# Design review: a minibinder against a Streptomyces response regulator

An exposed leucine on a helix of the target, a Streptomyces response regulator, marks this binding site. Beside it, a loop carrying glycine and tyrosine leads into a strand, and a second helix borders the surface. The binder is a 66-residue minibinder with three helices. All structures and effects on binding here are computational predictions, not experimental measurements.

Target sequence: MLVVDDEPHLREQLTQTFLLAGYRVTCAAGGVQALNAAVAEPPDLVVLDVGLPDIDGWEVARQLRRLGRGGPVLFLTTGPAPTEADDPLGEFGGRTGDARIPKPLRLEEVVRRASEALAAENAEGG

Starting binder sequence: PTAEERAMARVARQMRRKLREYEETGDEDPLREFGAENREIFIKIFFGNPRFQREAFRILRERAER

Here is the predicted structure of the unmutated complex.
Amino acid sequence: MLVVDDEPHLREQLTQTFLLAGYRVTCAAGGVQALNAAVAEPPDLVVLDVGLPDIDGWEVARQLRRLGRGGPVLFLTTGPAPTEADDPLGEFGGRTGDARIPKPLRLEEVVRRASEALAAENAEGG
Amino acid sequence: PTAEERAMARVARQMRRKLREYEETGDEDPLREFGAENREIFIKIFFGNPRFQREAFRILRERAER
Repeated sequence: MLVVDDEPHLREQLTQTFLLAGYRVTCAAGGVQALNAAVAEPPDLVVLDVGLPDIDGWEVARQLRRLGRGGPVLFLTTGPAPTEADDPLGEFGGRTGDARIPKPLRLEEVVRRASEALAAENAEGG
Repeated sequence: PTAEERAMARVARQMRRKLREYEETGDEDPLREFGAENREIFIKIFFGNPRFQREAFRILRERAER
């Protein structure tokens, strides 16, 4: 999986927690780094902070989807659901294993949602 | 004790051993593999035991820093 967050302590905690849960984790501190990492090794899940310093996290997710490089996306958001301008094509936030977790984060919820997203992808078609 | 309670106790002992081995060797692969095999039970232990969680983070951080 790929973890994208510009906050170093949160990125470390997420990476370590996912390691203990049995995932191979690649990290990125920003959107450009995330896109480069996904091209190099396509992840099966992306944990994505929408508030990145270089590229809007929603735009990162759109680019990953267009490249076929990301699987389900777990969005880390700062408030209520984004406006329609964030997902005008309806590509995220509904039903393909994508999910949204508002900050402040509970690590348990992030891990459970990631597990659910991967399980839903494997069971797609039901 | 129930079958689930016995499984949780077994996984907790085994994960503590995997963490000690990681502390000594720096090799993440055995730790990751054990977590993958026991993910759901591990999640219950890890998030139900703040002391275990703090110790695990300490070990992982110290080895990552060298």

At the start, binder helix 2 runs past that leucine, target L20, and reaches both the target's G22–Y23 loop and its helix bearing L107, E108 and V111. Binder helix 3 lies against target E12, Q16 and L20. Each step applies three edits together to the best design so far. Edited residues always belong to the binder, and the residues they touch belong to the target.

## The target's helices and the Y23 loop

Step 1 combines K44R, F47H and L60F. K44 only grazes target R112, F47 sits among T17, L107, E108 and V111, and L60 rests on Q16 and L20. The variant ranks far lower than the starting design. It has no reliably modelled position on the target, so contacts cannot tell which edit matters.

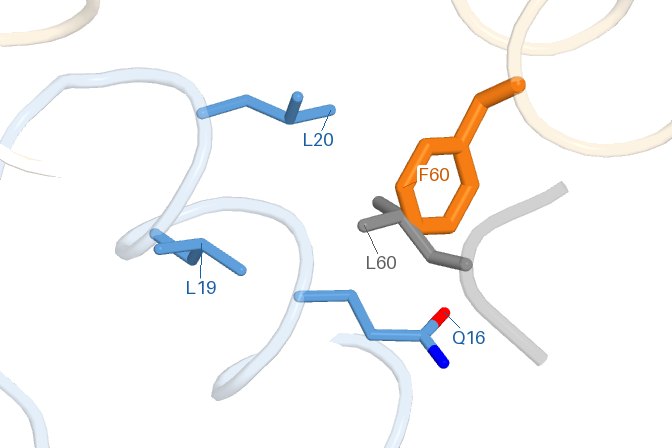
L60F overlaid on the earlier design's pose near target Q16, L19 and L20, with the old side chain gray, the new one orange and target residues blue. The close-ups each come from a single predicted structure, whose polar contacts are dashed; the text goes by what most predictions agree on, which may be fewer bonds.

Step 2 replaces three arginines through R32N, R39I and R61N. R32 lies across target L19, G22, Y23 and R24 and hydrogen-bonds to the Y23 backbone. R39 hydrogen-bonds to Y23 and the A21 backbone, while R61 forms a salt bridge with E12. The modelled interaction gets much weaker, and no dependable complex emerges. The shorter side chains probably cannot reproduce the arginines' bonds to the loop.

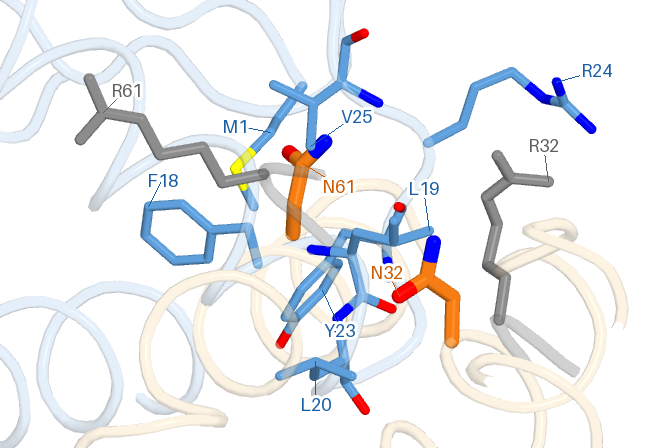
R32N and R61N, placed on the earlier pose, with target L19, L20, Y23 and R24.

In step 3 the edits are G35F, L60V and R61H. G35 skims target L20, A21 and G22, while L60 touches Q16 and L20 and R61 pairs with E12. This design comes out far behind in the prediction. F35 meets L20, V60 adds L19 and H61 hydrogen-bonds to E12, but binder E28 and R32 lose target L19, and binder L31 loses L20. A ring in place of glycine may wedge helix 2 away from the surface.

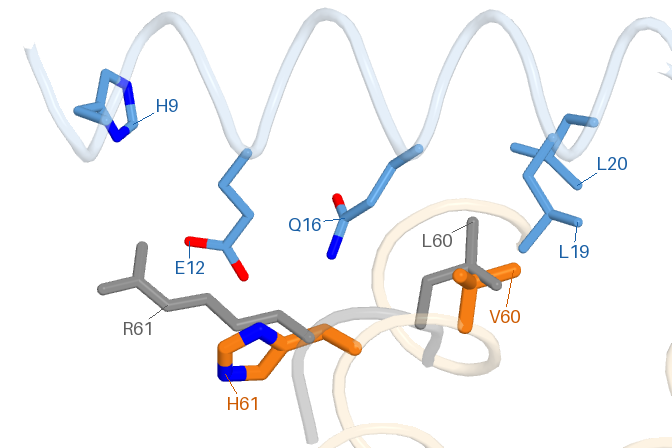
L60V and R61H beside target E12, Q16, L19 and L20.

Step 4 makes A36Q, L60T and R61K, changing the alanine on target G22, the leucine on Q16 and L20, and the partner of E12. Predicted affinity is lower. Q36 stays on G22 and T60 gains a hydrogen bond to Q16, but K61 touches E12 without a salt bridge. Binder E65 also comes near the like-charged E12, and binder R39 trades its hydrogen bond to Y23 for one to the G22 backbone. These shifts, or a more polar neighbor for L20, could account for the loss.

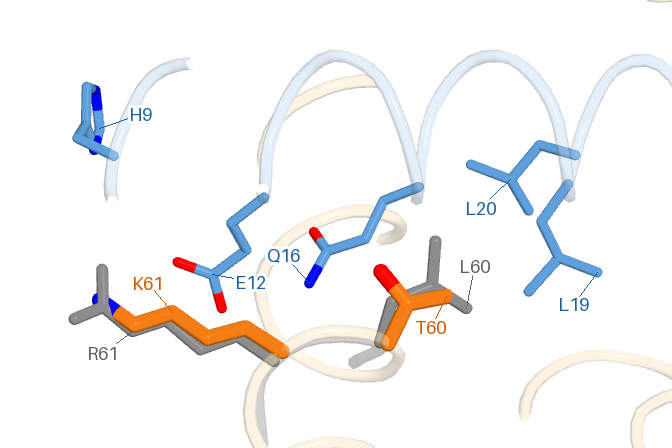
L60T and R61K with target E12, Q16, L19 and L20.

R39F, F46H and R61H make up step 5. R39 bonds to target A21 and Y23, F46 leans on L20, and R61 pairs with E12. The set is predicted to diminish binding sharply, leaving the binder's placement uncertain. Phenylalanine cannot supply arginine's hydrogen bonds and histidine is a more polar partner for leucine, so either edit may contribute.

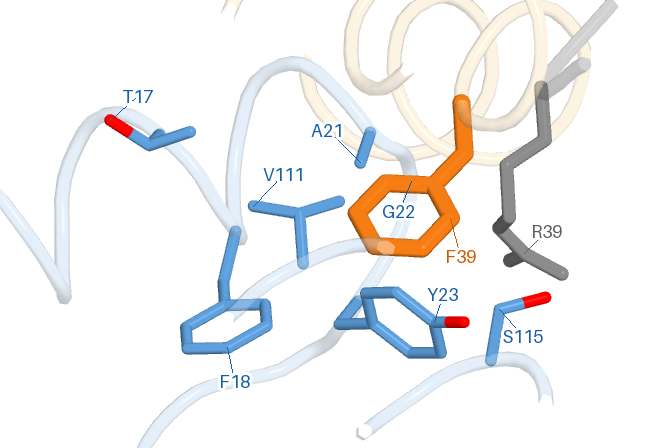
R39F superimposed on the earlier pose among target A21, G22, Y23 and V111.

Step 6 introduces E28R, F57M and L60I. E28 contacts target L19, F57 lies on Q16, and L60 spans Q16 and L20. The result ranks far lower, with no trustworthy bound arrangement. Both helix 3 positions remain hydrophobic, so shape may matter there, although the charge reversal at 28 is another candidate.

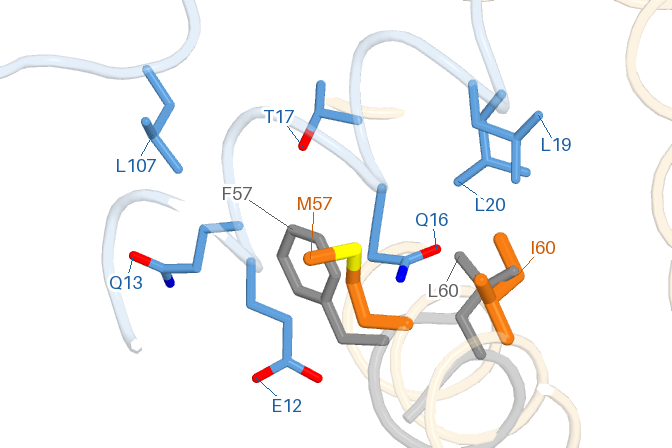
F57M and L60I near target Q13, Q16, L19, L20 and L107.

Step 7 tries R32Y, F47L and L60Q. R32 holds the target's Y23 backbone, F47 bridges T17 and the E108 helix, and L60 covers Q16 and L20. Predicted affinity is much lower, and the model cannot place the binder with confidence. Losing the arginine and putting an amide beside L20 are plausible costs. The starting design remains the best so far.

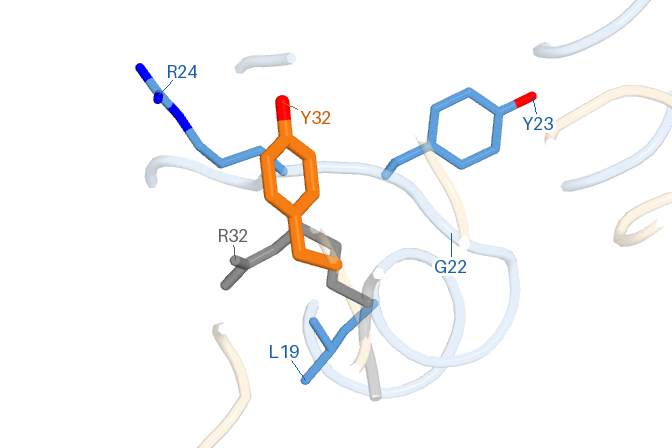
R32Y next to target L19, G22, Y23 and R24.

## The E108 edge and the binder's outer positions

Step 8 brings together I41M, F47H and L60F. I41 has no lasting contact with the target, F47 touches T17, L107, E108 and V111, and L60 touches Q16 and L20. The modelled interaction gets stronger, and all three edits are carried forward.

H47 now hydrogen-bonds to target E108, and F60 spreads over Q16, L19 and L20. The binder's own L19 reaches target L20, binder L31 gains target L19, and binder F42 gains T17. In exchange, binder R32 leaves target L19, F46 leaves L20, and R61 loses its salt bridge to E12. Broader cover of the leucines and a polar partner for E108 may outweigh those losses. Yet step 1 also contains F47H and L60F, with K44R instead of I41M, and the contacts do not explain the opposite outcomes.

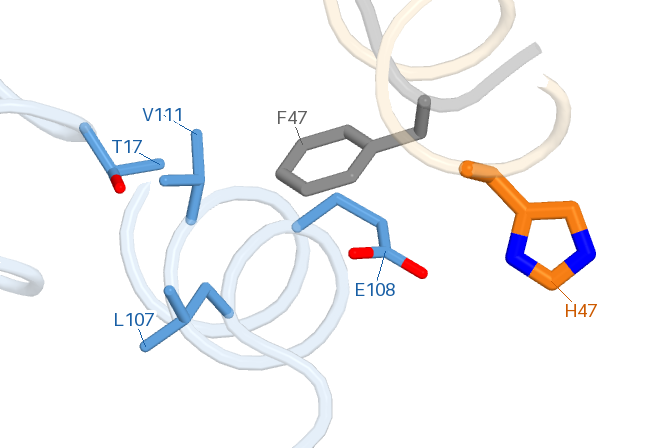
F47H among target T17, L107, E108 and V111.

Step 9 applies A3E and E23K in helix 1 and R66Q at the chain's end. None of the original residues touches the target consistently. The variant falls far behind the step 8 design in the prediction and has no well-defined binding position. Direct contacts offer no explanation, though altered charge or helix stability might play a part.

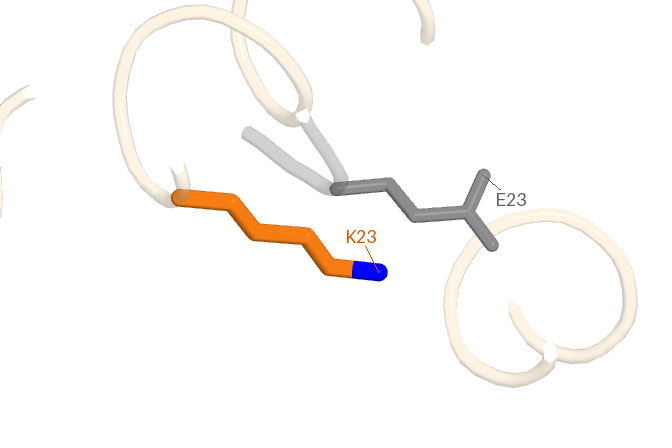
E23K on the earlier pose, with no target residue near enough to draw.

Step 10 consists of A9E, A36R and R66Q. Of the old residues, only A36 keeps a contact, with target G22. The design ranks lower. R36 still rests on G22 and binder R32 regains target L19, so the interface shows no evident cause.

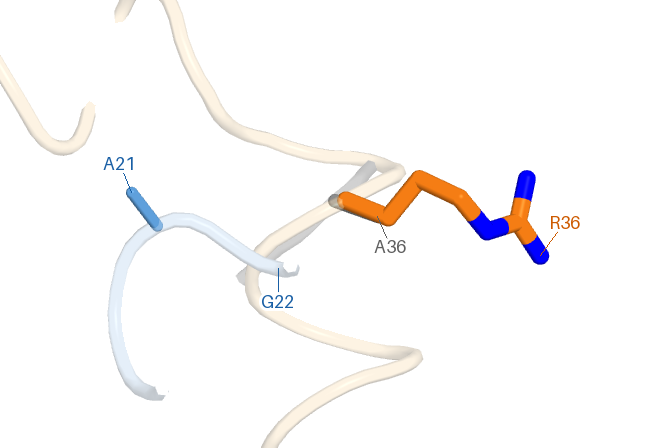
A36R beside target A21 and G22.

## The surface around Q16, T17 and L20

Step 11 alters helix 3 with Q53I, F57Q and F60Y. Q53 brushes target E108, F57 lies against Q13, Q16 and L107, and F60 covers Q16, L19 and L20. Together the edits are predicted to diminish binding greatly, and no reliable complex forms in the model. Removing one ring and adding a hydroxyl to the other may make this face too polar to pack well.

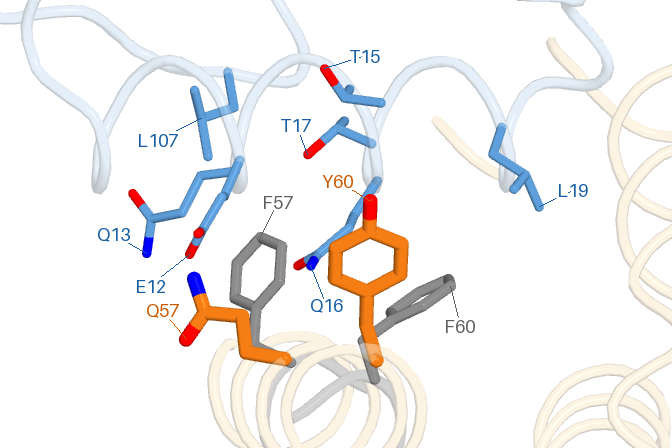
F57Q and F60Y overlaid on the earlier pose near target Q13, Q16, L19 and L107.

In step 12, helix 2 receives E28F, R32D and G35F. E28 touches target L19, R32 lies along G22, Y23 and R24, and G35 sits lightly over L20, A21 and G22. The modelled interaction becomes far weaker, with the binder's position unresolved. Aspartate might seem a good match for target R24, but it is short and cannot donate a hydrogen bond as arginine does. Crowding at 35 is also possible, as in step 3.

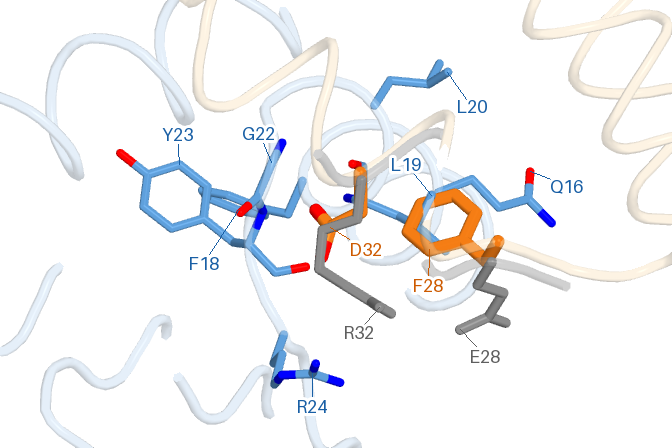
R32D and E28F, set on the earlier pose, with target L19, G22, Y23 and R24.

Step 13 tests G35W, A56S and F57Y. G35 and A56 both make glancing contact with target L20, and F57 meets Q13, Q16 and L107. This variant ranks far below the best design so far and cannot be positioned reliably. Tryptophan probably needs more room than the glycine leaves, although the two new hydroxyls cannot be ruled out.

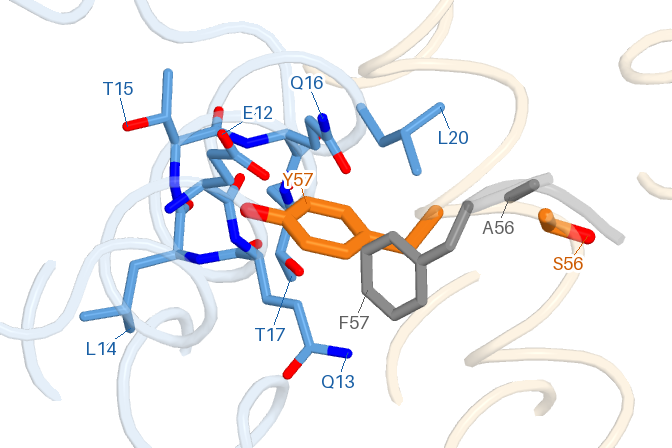
F57Y and A56S superimposed on the earlier pose by target Q13, Q16, T17 and L20.

Step 14 makes R32I, F42M and F60Y. R32 bonds to the target's Y23 backbone, F42 covers T17, L20 and A21, and F60 covers Q16, L19 and L20. Predicted affinity drops steeply. I32 stays against the loop without the hydrogen bond, M42 hardly reaches L20, and Y60 touches T15 in place of L20. Binder L31 also loses L20, while binder F46 gains it and gives up E108. A less thoroughly buried L20 and the missing bond are likely contributors.

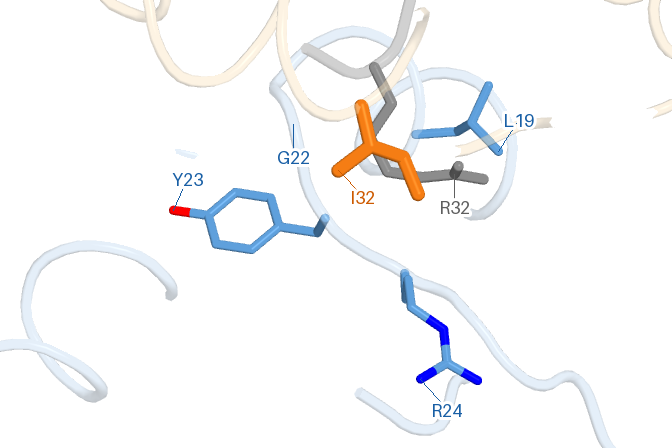
R32I against target L19, G22, Y23 and R24.

Step 15 installs leucines through D29L, A36L and F46L. D29 makes no regular contact, A36 sits on target G22, and F46 now spans T17, L107 and E108. The design comes out far behind in the prediction, without a credible bound model. Leucine may be too small to bridge the two target helices from position 46, though that edit is not isolated.

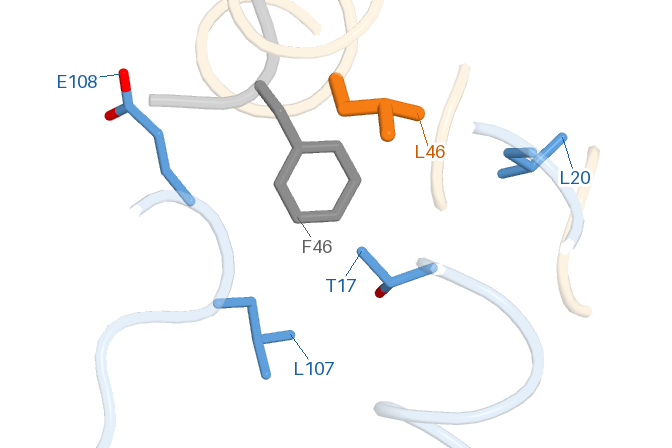
F46L with target T17, L20, L107 and E108.

L31F, G35A and F57K form step 16. L31 rests on target L19 and L20, G35 skims L20 through G22, and F57 touches Q13, Q16 and L107. The modelled interaction is much weaker, and its geometry is uncertain. Extra bulk at 31 and 35 may crowd the target helix, while lysine lacks the flat face of F57.

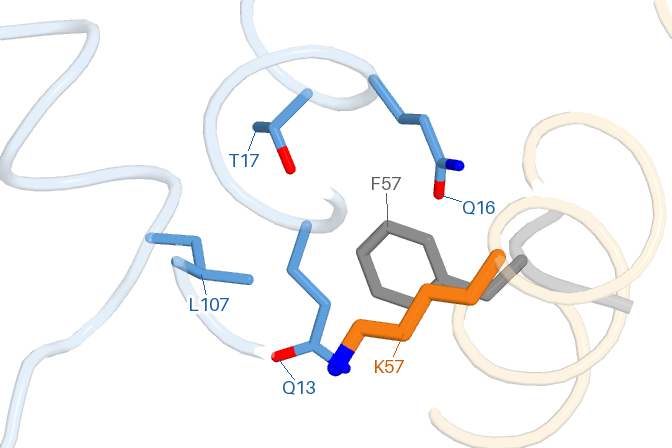
F57K placed on the earlier pose near target Q13, Q16, T17 and L107.

Step 17 uses D29S, I43Q and F57N. D29 has no stable target partner, I43 lies on V111 and R112, and F57 lies on Q13, Q16 and L107. The variant ranks much lower and yields no dependable placement. Amides are probably poor substitutes for nonpolar side chains against V111 and L107.

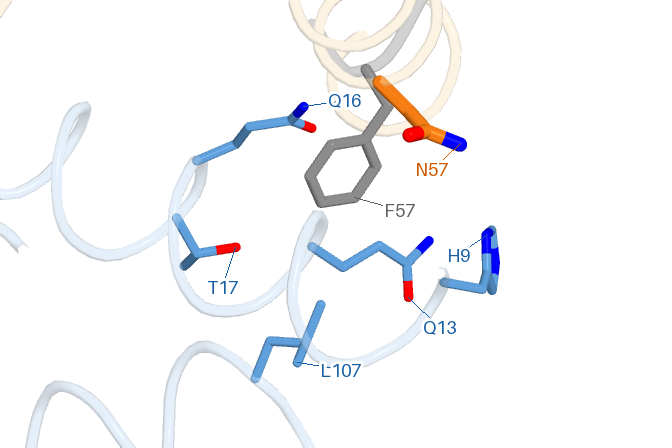
F57N overlaid on the earlier pose with target Q13, Q16, T17 and L107.

## The rim near G22 and the binder's outer surface

Step 18 joins A36R, E37R and G48S, all in helix 2. A36 touches target G22, whereas E37 and G48 have no persistent contacts. The combination is predicted to boost binding over the step 8 design, and it is kept.

R36 remains on G22, and R37 and S48 still lack steady partners. Binder R32 recovers target L19, and binder F46 recovers L20. A36R and the restored R32 contact also occur in step 10, which ranks lower, so neither guarantees a gain. The edits may instead adjust or steady helix 2 so that F46 packs better, but none can be credited alone.

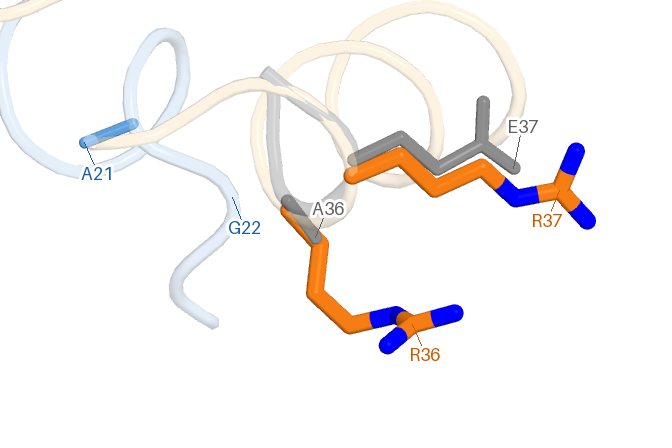
A36R and E37R near target A21 and G22.

Step 19 adds A3E, E21R and K44R at positions with no sustained target contact in the best design so far. Predicted affinity is about the same, and the edits are not kept. The new side chains also stay off the interface. A3E and K44R are tolerated in this setting, which cautions against blaming either alone for steps 9 and 1.

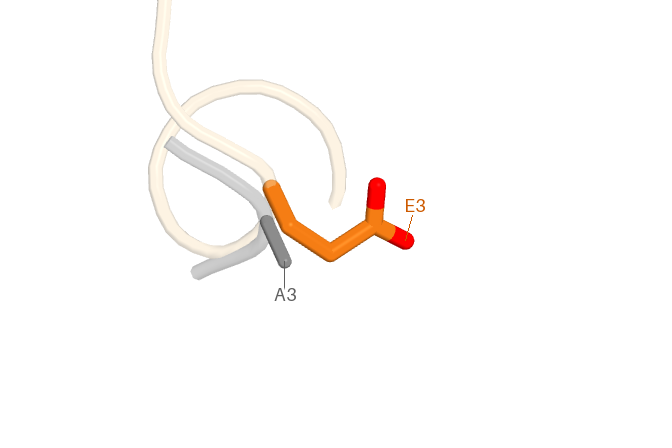
A3E, with no target residue close enough to show.

## The whole interface

The best design overall comes from step 18. It carries A36R, E37R, I41M, F47H, G48S and L60F, ranks higher than the start, and has a confidently predicted interface.

Final binder sequence: PTAEERAMARVARQMRRKLREYEETGDEDPLREFGRRNREMFIKIFHSNPRFQREAFRIFRERAER

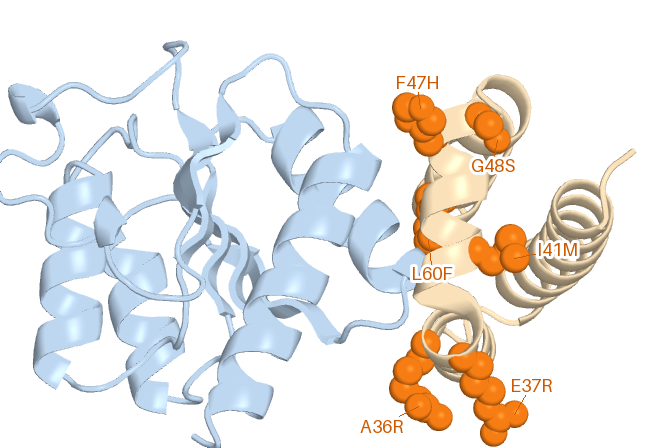
The whole final complex, with the target pale blue, the binder pale orange and side chains that differ from the start as orange spheres.

The predictions favor a hydrophobic enclosure for target L20, supplied here by binder M15, L19, L31, F42, F46 and F60. Binder F57 extends the aromatic packing to target Q13, Q16 and L107, and binder I43 covers V111. Every variant that replaces F42, F46 or F57 ranks far lower, though always with other edits present.

At the edges, the favored design has hydrogen-bonding side chains. Long arginines at binder positions 32 and 39 reach the target's A21–Y23 stretch, and histidine at 47 meets target E108, although histidine there also appears in a much poorer variant. The salt bridge to target E12 seems dispensable.

The predictions argue against bulk at binder G35, polar replacements at 43, 57 and 60, and removal of R32 or R39. They also favor checking each combination as a whole, since even edits away from the interface can greatly change the modelled interaction.